# A minibinder on the sheet of a prohead protease

A tryptophan lies on the face of a β-sheet in our target, a prohead protease from unclassified Eubacteriales, with other aromatic rings nearby and loops on either side. What should a binder lay across such a surface? Every structure and outcome here is a computed prediction, and none comes from an assay.

The target, possibly one domain of the protein: MNIKQIVNDTLSNDEQLTNLIGQNKIWFIKAPATENPFITFFIYDEYGKLYTDDIEEKTEYKVQVDIWSETDYTEIEERVVEVMENNNFTRASAQDFYEDDSNIYHKVLRYNYIKERGR

The starting binder, 93 residues long: DKIKKIIKRIKKAVEKMMELEVGSEEFETALHKLYFKVFRLGIEIDKQGSDGEDLLDKLLELIVELARYGQNDAEEARFILKLMMEVLDEMEQ

Co-folded model of the target and the binder:
Amino acid sequence: MNIKQIVNDTLSNDEQLTNLIGQNKIWFIKAPATENPFITFFIYDEYGKLYTDDIEEKTEYKVQVDIWSETDYTEIEERVVEVMENNNFTRASAQDFYEDDSNIYHKVLRYNYIKERGR
Amino acid sequence: DKIKKIIKRIKKAVEKMMELEVGSEEFETALHKLYFKVFRLGIEIDKQGSDGEDLLDKLLELIVELARYGQNDAEEARFILKLMMEVLDEMEQ
């Protein structure tokens, strides 16, 4: 399973998260004109972590997850953090912004994930 | 024209980022705000049924590349910002 599918399934298969935000609210890179809250994600880096005989045994990915909401996103953020950490994603950073001209909160979460060959 | 107004705001943000130190917190903050602006552009293009989705997709790909190289590769990051300006100029036509 590729990293895009892993991130999508990790977030979308969590019933508690989808109960908070609704169905079809998790999108790769861009979302359609739809109701908030919603989540986007992307993979912005990939590199070999461990090699044996020139074979890449482990690959590290850098993943960004963005939460977009006009209202308080505290519960959404807490659930995303728990889901990601319980699925072997390690948090690298977290930042939040408020976009005054659009009245939208924007939470940026960055994770590292190590995938083993053949998984 | 709402689309054109958003494009002009994105161009200003890209120009400002060209002045920021790659790898700095200021650069990182500007990147996330840029992503939001490009995301808003996409919503407005979709809402109006306008042409421009191909060029929007290119902008988003460049944002992902900027997230990669904006960590520590000033030469590549600035090249990406320059490409973004070219795409934005094309979108204004």

That tryptophan is the target's Trp68. The binder's helix 2 runs over it, while helix 3 covers the target's Phe42 and Tyr44. All substitutions are in the binder, and each variant is built on and compared with the template, the best design so far.

## Along helix 2

Is Arg9→Lys/Arg40→His a better binder, a worse one, or equivalent? Equivalent, by prediction. Lysine keeps helix 1's salt bridge to the target's Asp101, while histidine gives up the hydrogen bond to the target's Ser102. That bond appears dispensable, and the template stays.

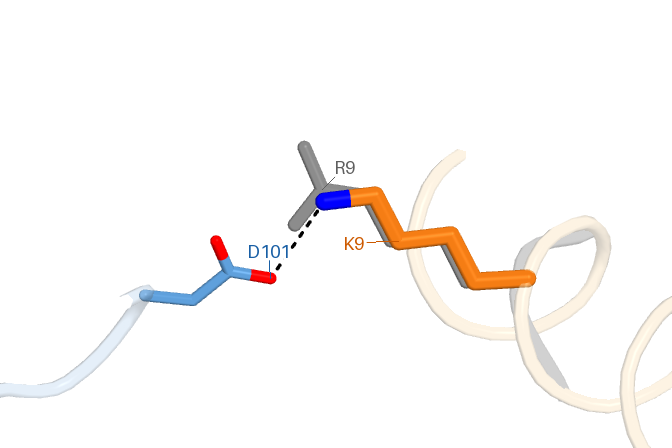
Arg9→Lys beside the target's Asp101, with the old side chain gray, the new one orange and target residues blue. Here and below, any dashes link polar atoms that lie close in one sampled model; the discussion ignores those that don't recur across predictions.

Does Lys33→Arg/Phe39→Val make a better binder? Yes, it is predicted to, and this becomes the template. Lysine only grazed the target's Phe97 and Glu99; arginine lies against the ring and forms a salt bridge with the acid. Valine trades phenylalanine's contacts with the target's Lys30, Ala31 and Phe38 for Trp68, and the binder's Ile43 now reaches Ala31 and Phe38. The smaller residue may let the helix settle, though either substitution could supply the gain.

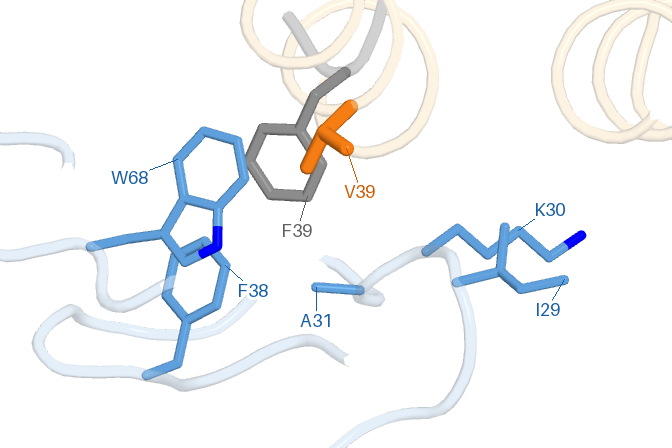
Phe39→Val among the target's Lys30, Ala31, Phe38 and Trp68.

Would you expect Ile43→Gln/Ala67→Val to destabilise the complex? No, predicted stability stays about the same. Glutamine keeps isoleucine's neighbours and adds a hydrogen bond to the backbone of the target's Pro32. Valine extends position 67 from the target's Tyr44 to Phe42. But the binder's Val39 loses the target's Trp68, among other losses, so the changes may cancel. Neither substitution is kept.

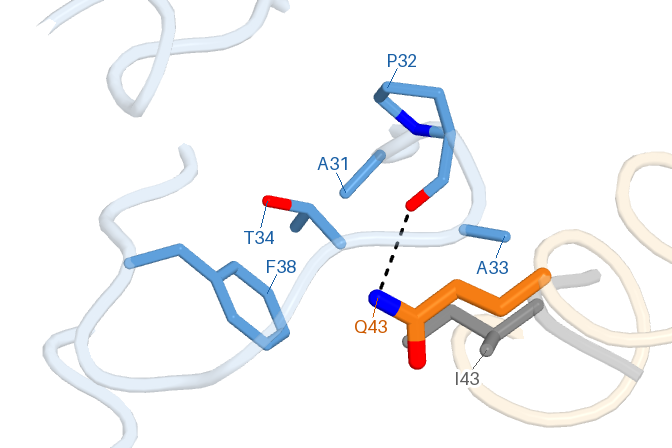
Ile43→Gln beside the target's Ala31, Pro32, Ala33 and Phe38.

## The loop around the target's Lys30

Is Glu53→Ile/Leu56→Ile better, worse, or equivalent? The prediction is equivalent, so the template stands. Isoleucine cannot keep glutamate's salt bridge to the target's Lys30, and position 56 only brushes that lysine either way. Exposed ion pairs compete with water, which may be why this one counts for little.

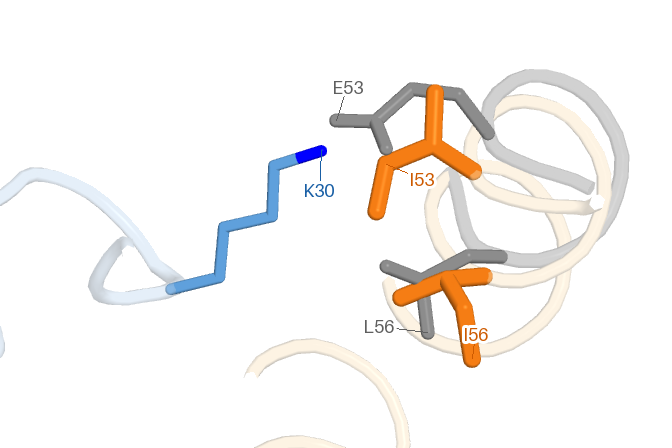
Glu53→Ile and Leu56→Ile near the target's Lys30.

Does Asp46→Ile/Leu60→Glu improve the binder? No, it is predicted to be far worse, and is dropped. Isoleucine still touches the target's Pro32 and Ala33 but cannot make aspartate's hydrogen bond to the Ala33 backbone. Glutamate takes over the salt bridge to the target's Lys30 from the binder's Glu53, yet puts a charge against the target's Ile29, where leucine offered a hydrocarbon surface. Either change could be costly.

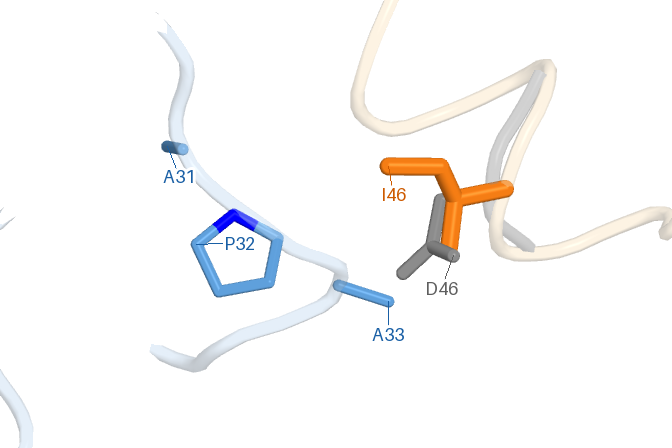
Asp46→Ile beside the target's Ala31, Pro32 and Ala33.

## The middle of the sheet

Should Tyr35→Lys/Arg40→Glu destabilise the complex? Yes, the modelled complex is greatly destabilised. Tyrosine rests against the target's Phe42, Asp66 and Trp68 and hydrogen-bonds to Thr40 and the Ile29 backbone. Lysine keeps Phe42 and pairs with Asp66, but gives up the rest. Glutamate gains a hydrogen bond to the target's Ser102. The lost tyrosine is the likelier cause, and the template is unchanged.

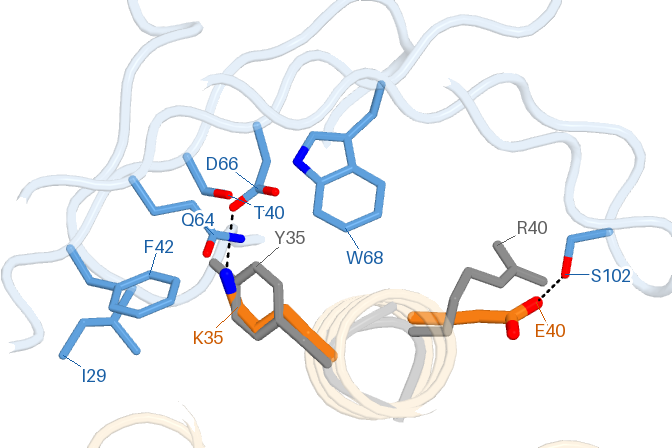
Tyr35→Lys and Arg40→Glu with the target's Ile29, Thr40, Phe42, Asp66, Trp68 and Ser102.

How does Tyr35→Phe/Ile43→Val compare: better, worse, or equivalent? Worse, by prediction, so it is set aside. Phenylalanine preserves the ring contacts but has no hydroxyl for the target's Ile29 and Thr40. The shorter valine holds the target's Ala33 and lets go of Ala31 and Phe38. Both are small subtractions, and we cannot divide the cost between them.

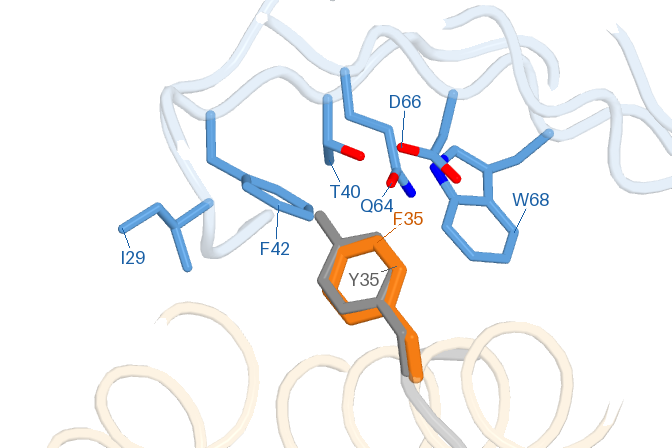
Tyr35→Phe among the target's Ile29, Thr40, Phe42, Asp66 and Trp68.

Does Tyr35→Asn/Val39→Phe give a better binder? No, the computed result is far worse, and we keep the template. Asparagine makes only glancing contact with the sheet that tyrosine covered. The restored phenylalanine touches the target's Phe38 and Trp68, but the binder's Ile43 loses the target's Ala31 and Phe38. Bulk at position 39 seems to compete with that neighbour rather than make up for the tyrosine.

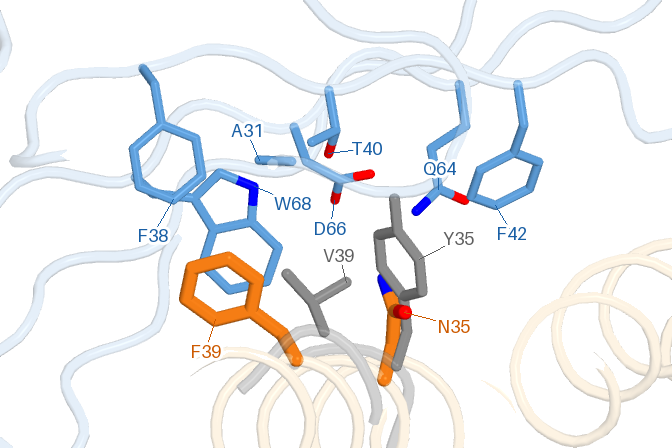
Tyr35→Asn and Val39→Phe with the target's Phe38, Thr40, Phe42, Asp66 and Trp68.

## Across the face, from edge to edge

Would His32→Phe/Leu56→Ala destabilise the complex? No, its stability is expected to stay much the same. Histidine sits against the target's Phe97 and Val108; phenylalanine also reaches Gln64, Gln95 and Arg110. Alanine abandons a faint contact with the target's Lys30. Meanwhile the binder's Tyr35 slips off the target's Trp68, so the wider reach may have a price. The variant is not adopted.

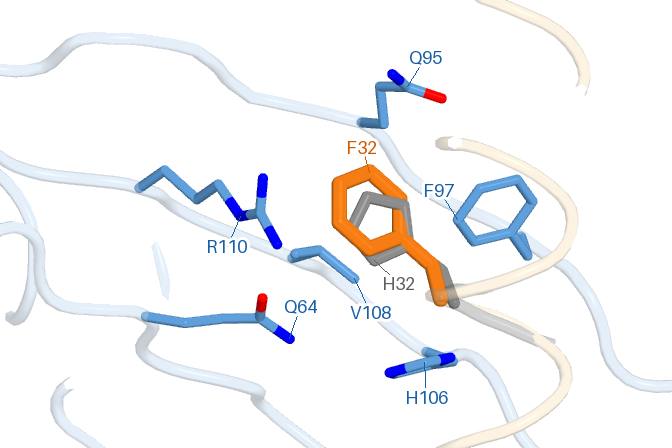
His32→Phe among the target's Gln64, Gln95, Phe97, Val108 and Arg110.

Is Asp46→Gln/Lys47→Gly better, worse, or equivalent? Equivalent in the model, leaving the template as it is. Glutamine preserves the hydrogen bond to the backbone of the target's Ala33, while glycine loses most of lysine's contact with that residue. Position 46 evidently need not be charged, and the side chain at 47 seems to add little.

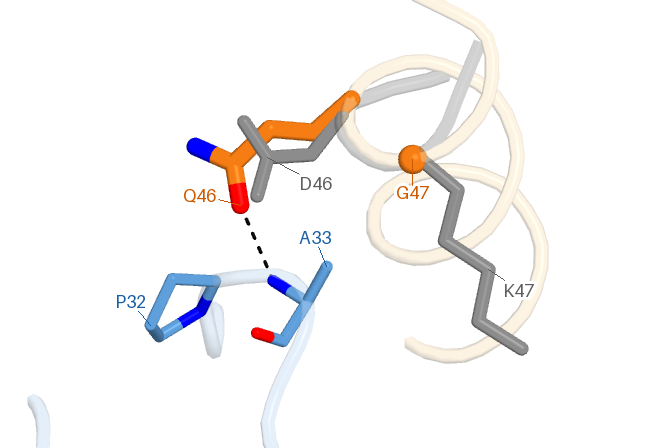
Asp46→Gln and Lys47→Gly beside the target's Pro32 and Ala33.

Does Tyr35→Ser/Leu56→Ile make a better binder? No, a far worse one is predicted, and it is discarded. Serine has a hydroxyl but is too short to reach tyrosine's partners, and merely skims the target's His106. Isoleucine remains marginal at the target's Lys30. Since Leu56→Ile was tolerated earlier, the loss points to position 35.

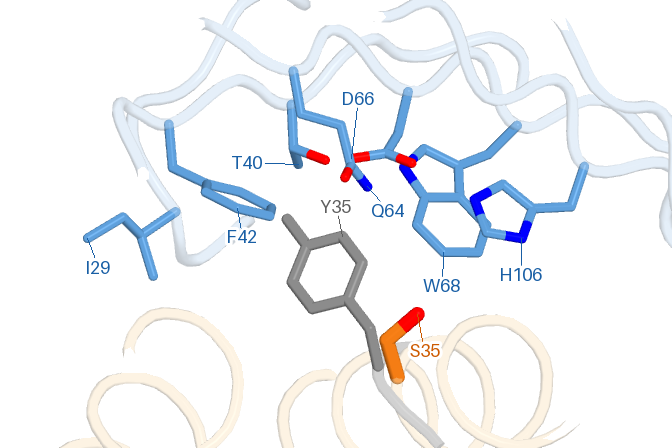
Tyr35→Ser with the target's Ile29, Thr40, Phe42, Trp68 and His106.

Would you expect Glu28→Asp/Glu53→Pro to destabilise the complex? No, predicted stability hardly moves, and the template stays. The shorter aspartate loses the salt bridge to the target's Arg110, and proline loses the one to Lys30. Neither has a lasting contact with the target, suggesting again that these peripheral ion pairs are optional.

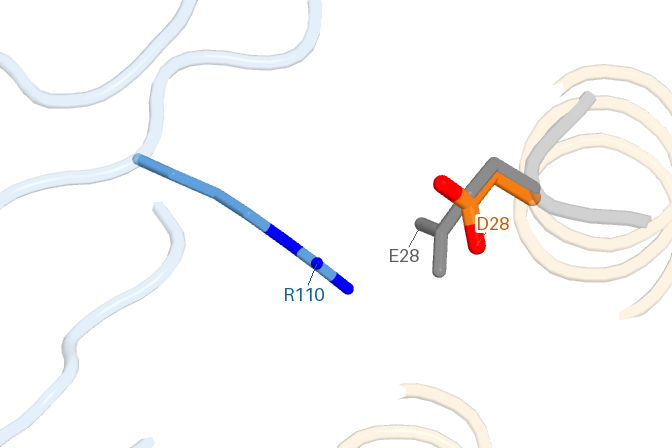
Glu28→Asp near the target's Arg110.

## Helix 3 and the aromatic patches

Is Leu60→Asp/Ala67→Leu better, worse, or equivalent? Far worse, by prediction, and it is not kept. Aspartate stays against the target's Ile29 but loses leucine's contact with Lys30. The bulkier residue at 67 touches the target's Phe42 instead of Tyr44. Both variants with an acid at 60 fare badly, suggesting that a charge is unwelcome there, though each carries another substitution.

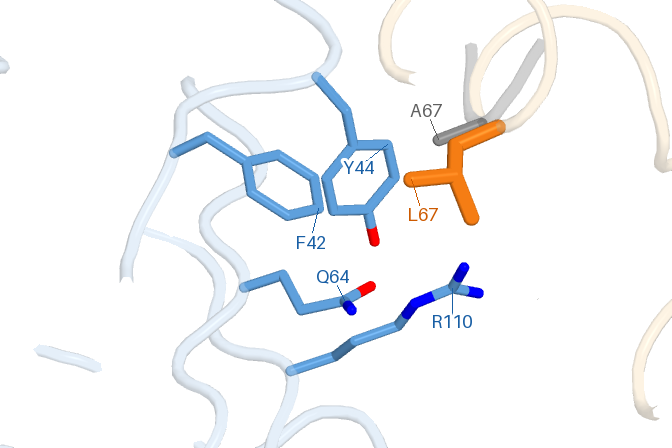
Ala67→Leu near the target's Phe42, Tyr44, Gln64 and Arg110.

Does Tyr35→Glu/Phe36→Tyr improve the binder? No, it is predicted to be no different, so the template holds. Glutamate exchanges tyrosine's contacts for a hydrogen bond to the target's Gln64 and sits close to the like-charged Asp66. The new tyrosine at 36 keeps most of phenylalanine's contacts and hydrogen-bonds to the target's Asp101 and Ser102. Those bonds might compensate, but the contacts do not really explain why losing the binder's Tyr35 is tolerated here.

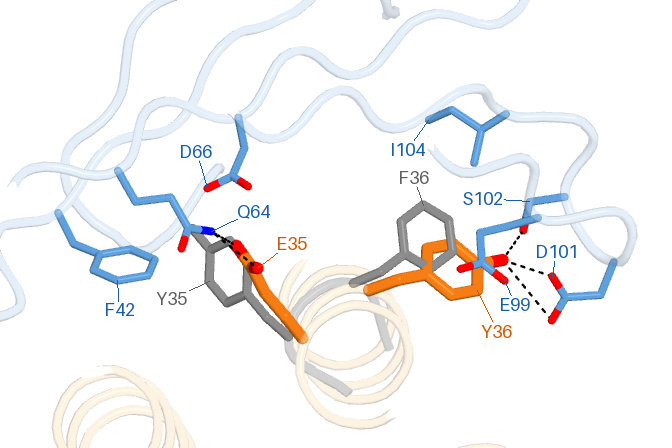
Tyr35→Glu and Phe36→Tyr with the target's Gln64, Asp66, Asp101 and Ser102.

Should Phe36→Gln/Lys47→Tyr destabilise the complex? No, the modelled complex is about as stable, and the template is retained. Glutamine keeps the target's Trp68, Glu99 and His106 while releasing Ser102 and Ile104. Tyrosine touches the target's Ala33 just as lysine did. Position 36 apparently does not need a ring.

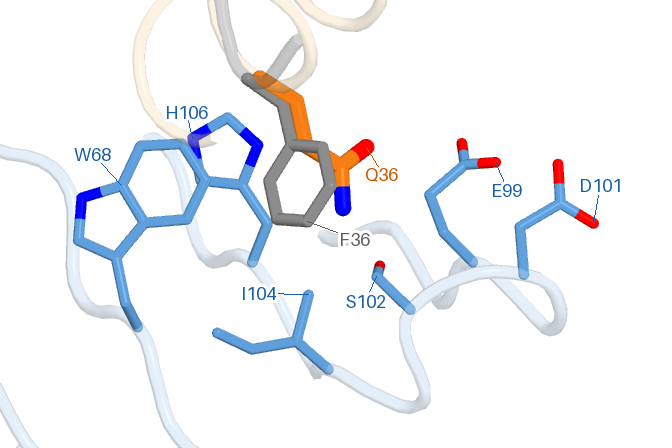
Phe36→Gln among the target's Trp68, Glu99, Ser102, Ile104 and His106.

What of Val64→Thr/Arg68→His: better, worse, or equivalent? The prediction is equivalent, and neither is carried forward. Threonine, shaped much like valine, keeps the target's Phe42 and swaps Tyr44 for Ile29. Histidine replaces arginine's salt bridge to the target's Asp45 with hydrogen bonds to Asp45 and the Tyr44 backbone. This edge seems to accept either kind of polar partner.

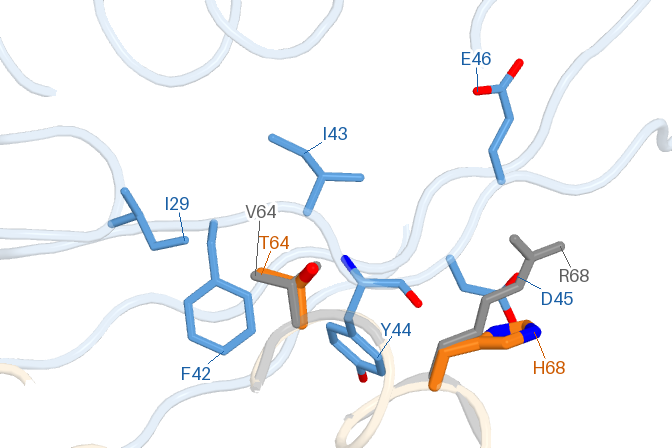
Val64→Thr and Arg68→His with the target's Ile29, Phe42, Tyr44 and Asp45.

## Around the target's Trp68

Does Phe36→Ala/Ala67→Val make a better binder? Yes, it is predicted to, and it becomes the template. Alanine keeps the target's Trp68 and Glu99 but sheds Ser102, Ile104 and His106. Valine spans the target's Phe42 and Tyr44. The binder's Arg33 gains a hydrogen bond to the backbone of the target's Tyr98, and the binder's Lys37 replaces its Arg9 as partner to the target's Asp101. Removing the ring may ease the fit of helix 2. Valine brought no net gain alongside Ile43→Gln, but neither substitution is tested alone.

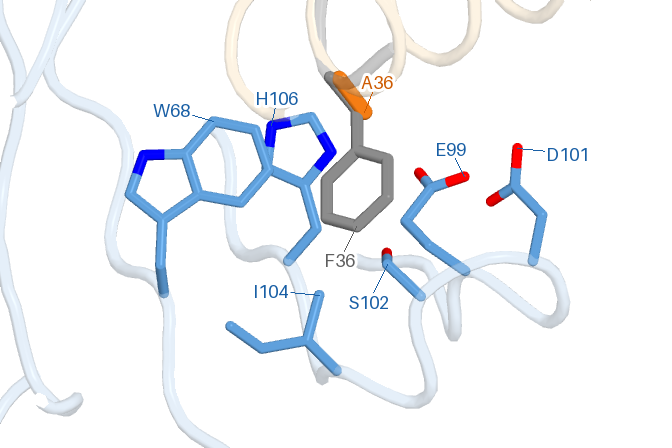
Phe36→Ala among the target's Trp68, Glu99, Asp101, Ser102, Ile104 and His106.

Would Arg33→Tyr/Ala36→Met destabilise the complex? Yes, the prediction is a less stable complex, so the template stays. Tyrosine keeps the target's Phe97 and the Tyr98 backbone bond but cannot form arginine's salt bridge with Glu99. The binder's Lys37 turns from the target's Asp101 to Glu99, and methionine regains the target's His106. The lost charge, the added bulk, or both may be responsible.

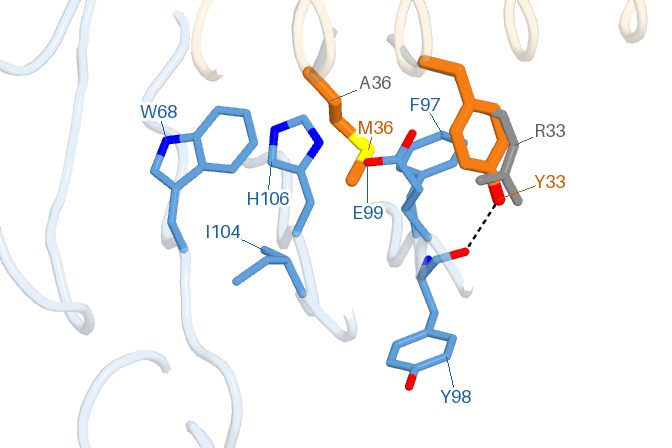
Arg33→Tyr and Ala36→Met with the target's Trp68, Phe97, Tyr98, Glu99 and His106.

Is Tyr35→Lys/Lys47→Phe better, worse, or equivalent? Far worse, by prediction, and it is dropped. Lysine again pairs with the target's Asp66 while forfeiting Trp68 and the hydrogen bonds to Ile29 and Thr40. Phenylalanine firms up the contact with the target's Ala33. Position 47 has tolerated both glycine and tyrosine, so the lysine at 35 is the probable cause.

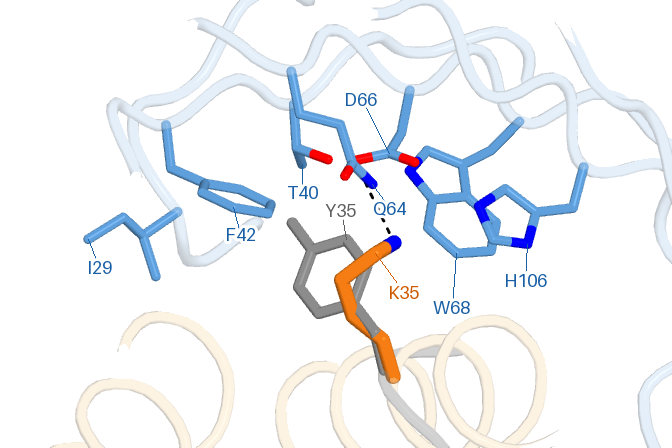
Tyr35→Lys among the target's Ile29, Thr40, Phe42, Asp66 and Trp68.

## What the target wants

The best design carries Lys33→Arg/Phe36→Ala/Phe39→Val/Ala67→Val. It is predicted to bind far better than the start, with a confidently modelled interface.

Its sequence: DKIKKIIKRIKKAVEKMMELEVGSEEFETALHRLYAKVVRLGIEIDKQGSDGEDLLDKLLELIVELVRYGQNDAEEARFILKLMMEVLDEMEQ

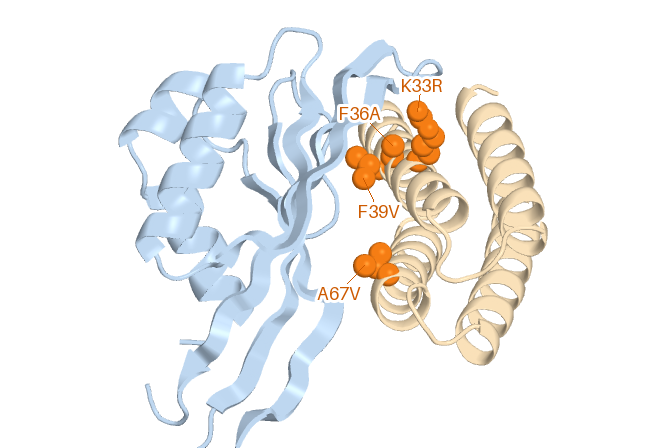
The whole final complex, with the target pale blue, the binder pale orange and the side chains that differ from the start as orange spheres.

The predictions favor tyrosine at binder position 35, its ring against the target's Phe42 and Trp68 and its hydroxyl reaching Thr40 and the Ile29 backbone. Every variant replacing it loses ground except the one pairing glutamate with a tyrosine at 36.

Around it, they favor modest side chains, alanine at 36 and valine at 39, beside the target's Trp68, with isoleucine at 43 toward Phe38. Arginine at 33 suits the neighbouring ring and acid of the target's Phe97 and Glu99. On helix 3, leucine at 60 and valines at 64 and 67 cover the target's Ile29, Phe42 and Tyr44. Position 46 seems to want a polar group for the backbone of the target's Ala33. These preferences all come from paired substitutions, so individual credit is uncertain.

Binder positions 28, 47, 53 and 56 look permissive. The predictions argue against an acid at 60, against lysine, serine or asparagine at 35, and against trading a well-fitted hydrophobic contact for a salt bridge.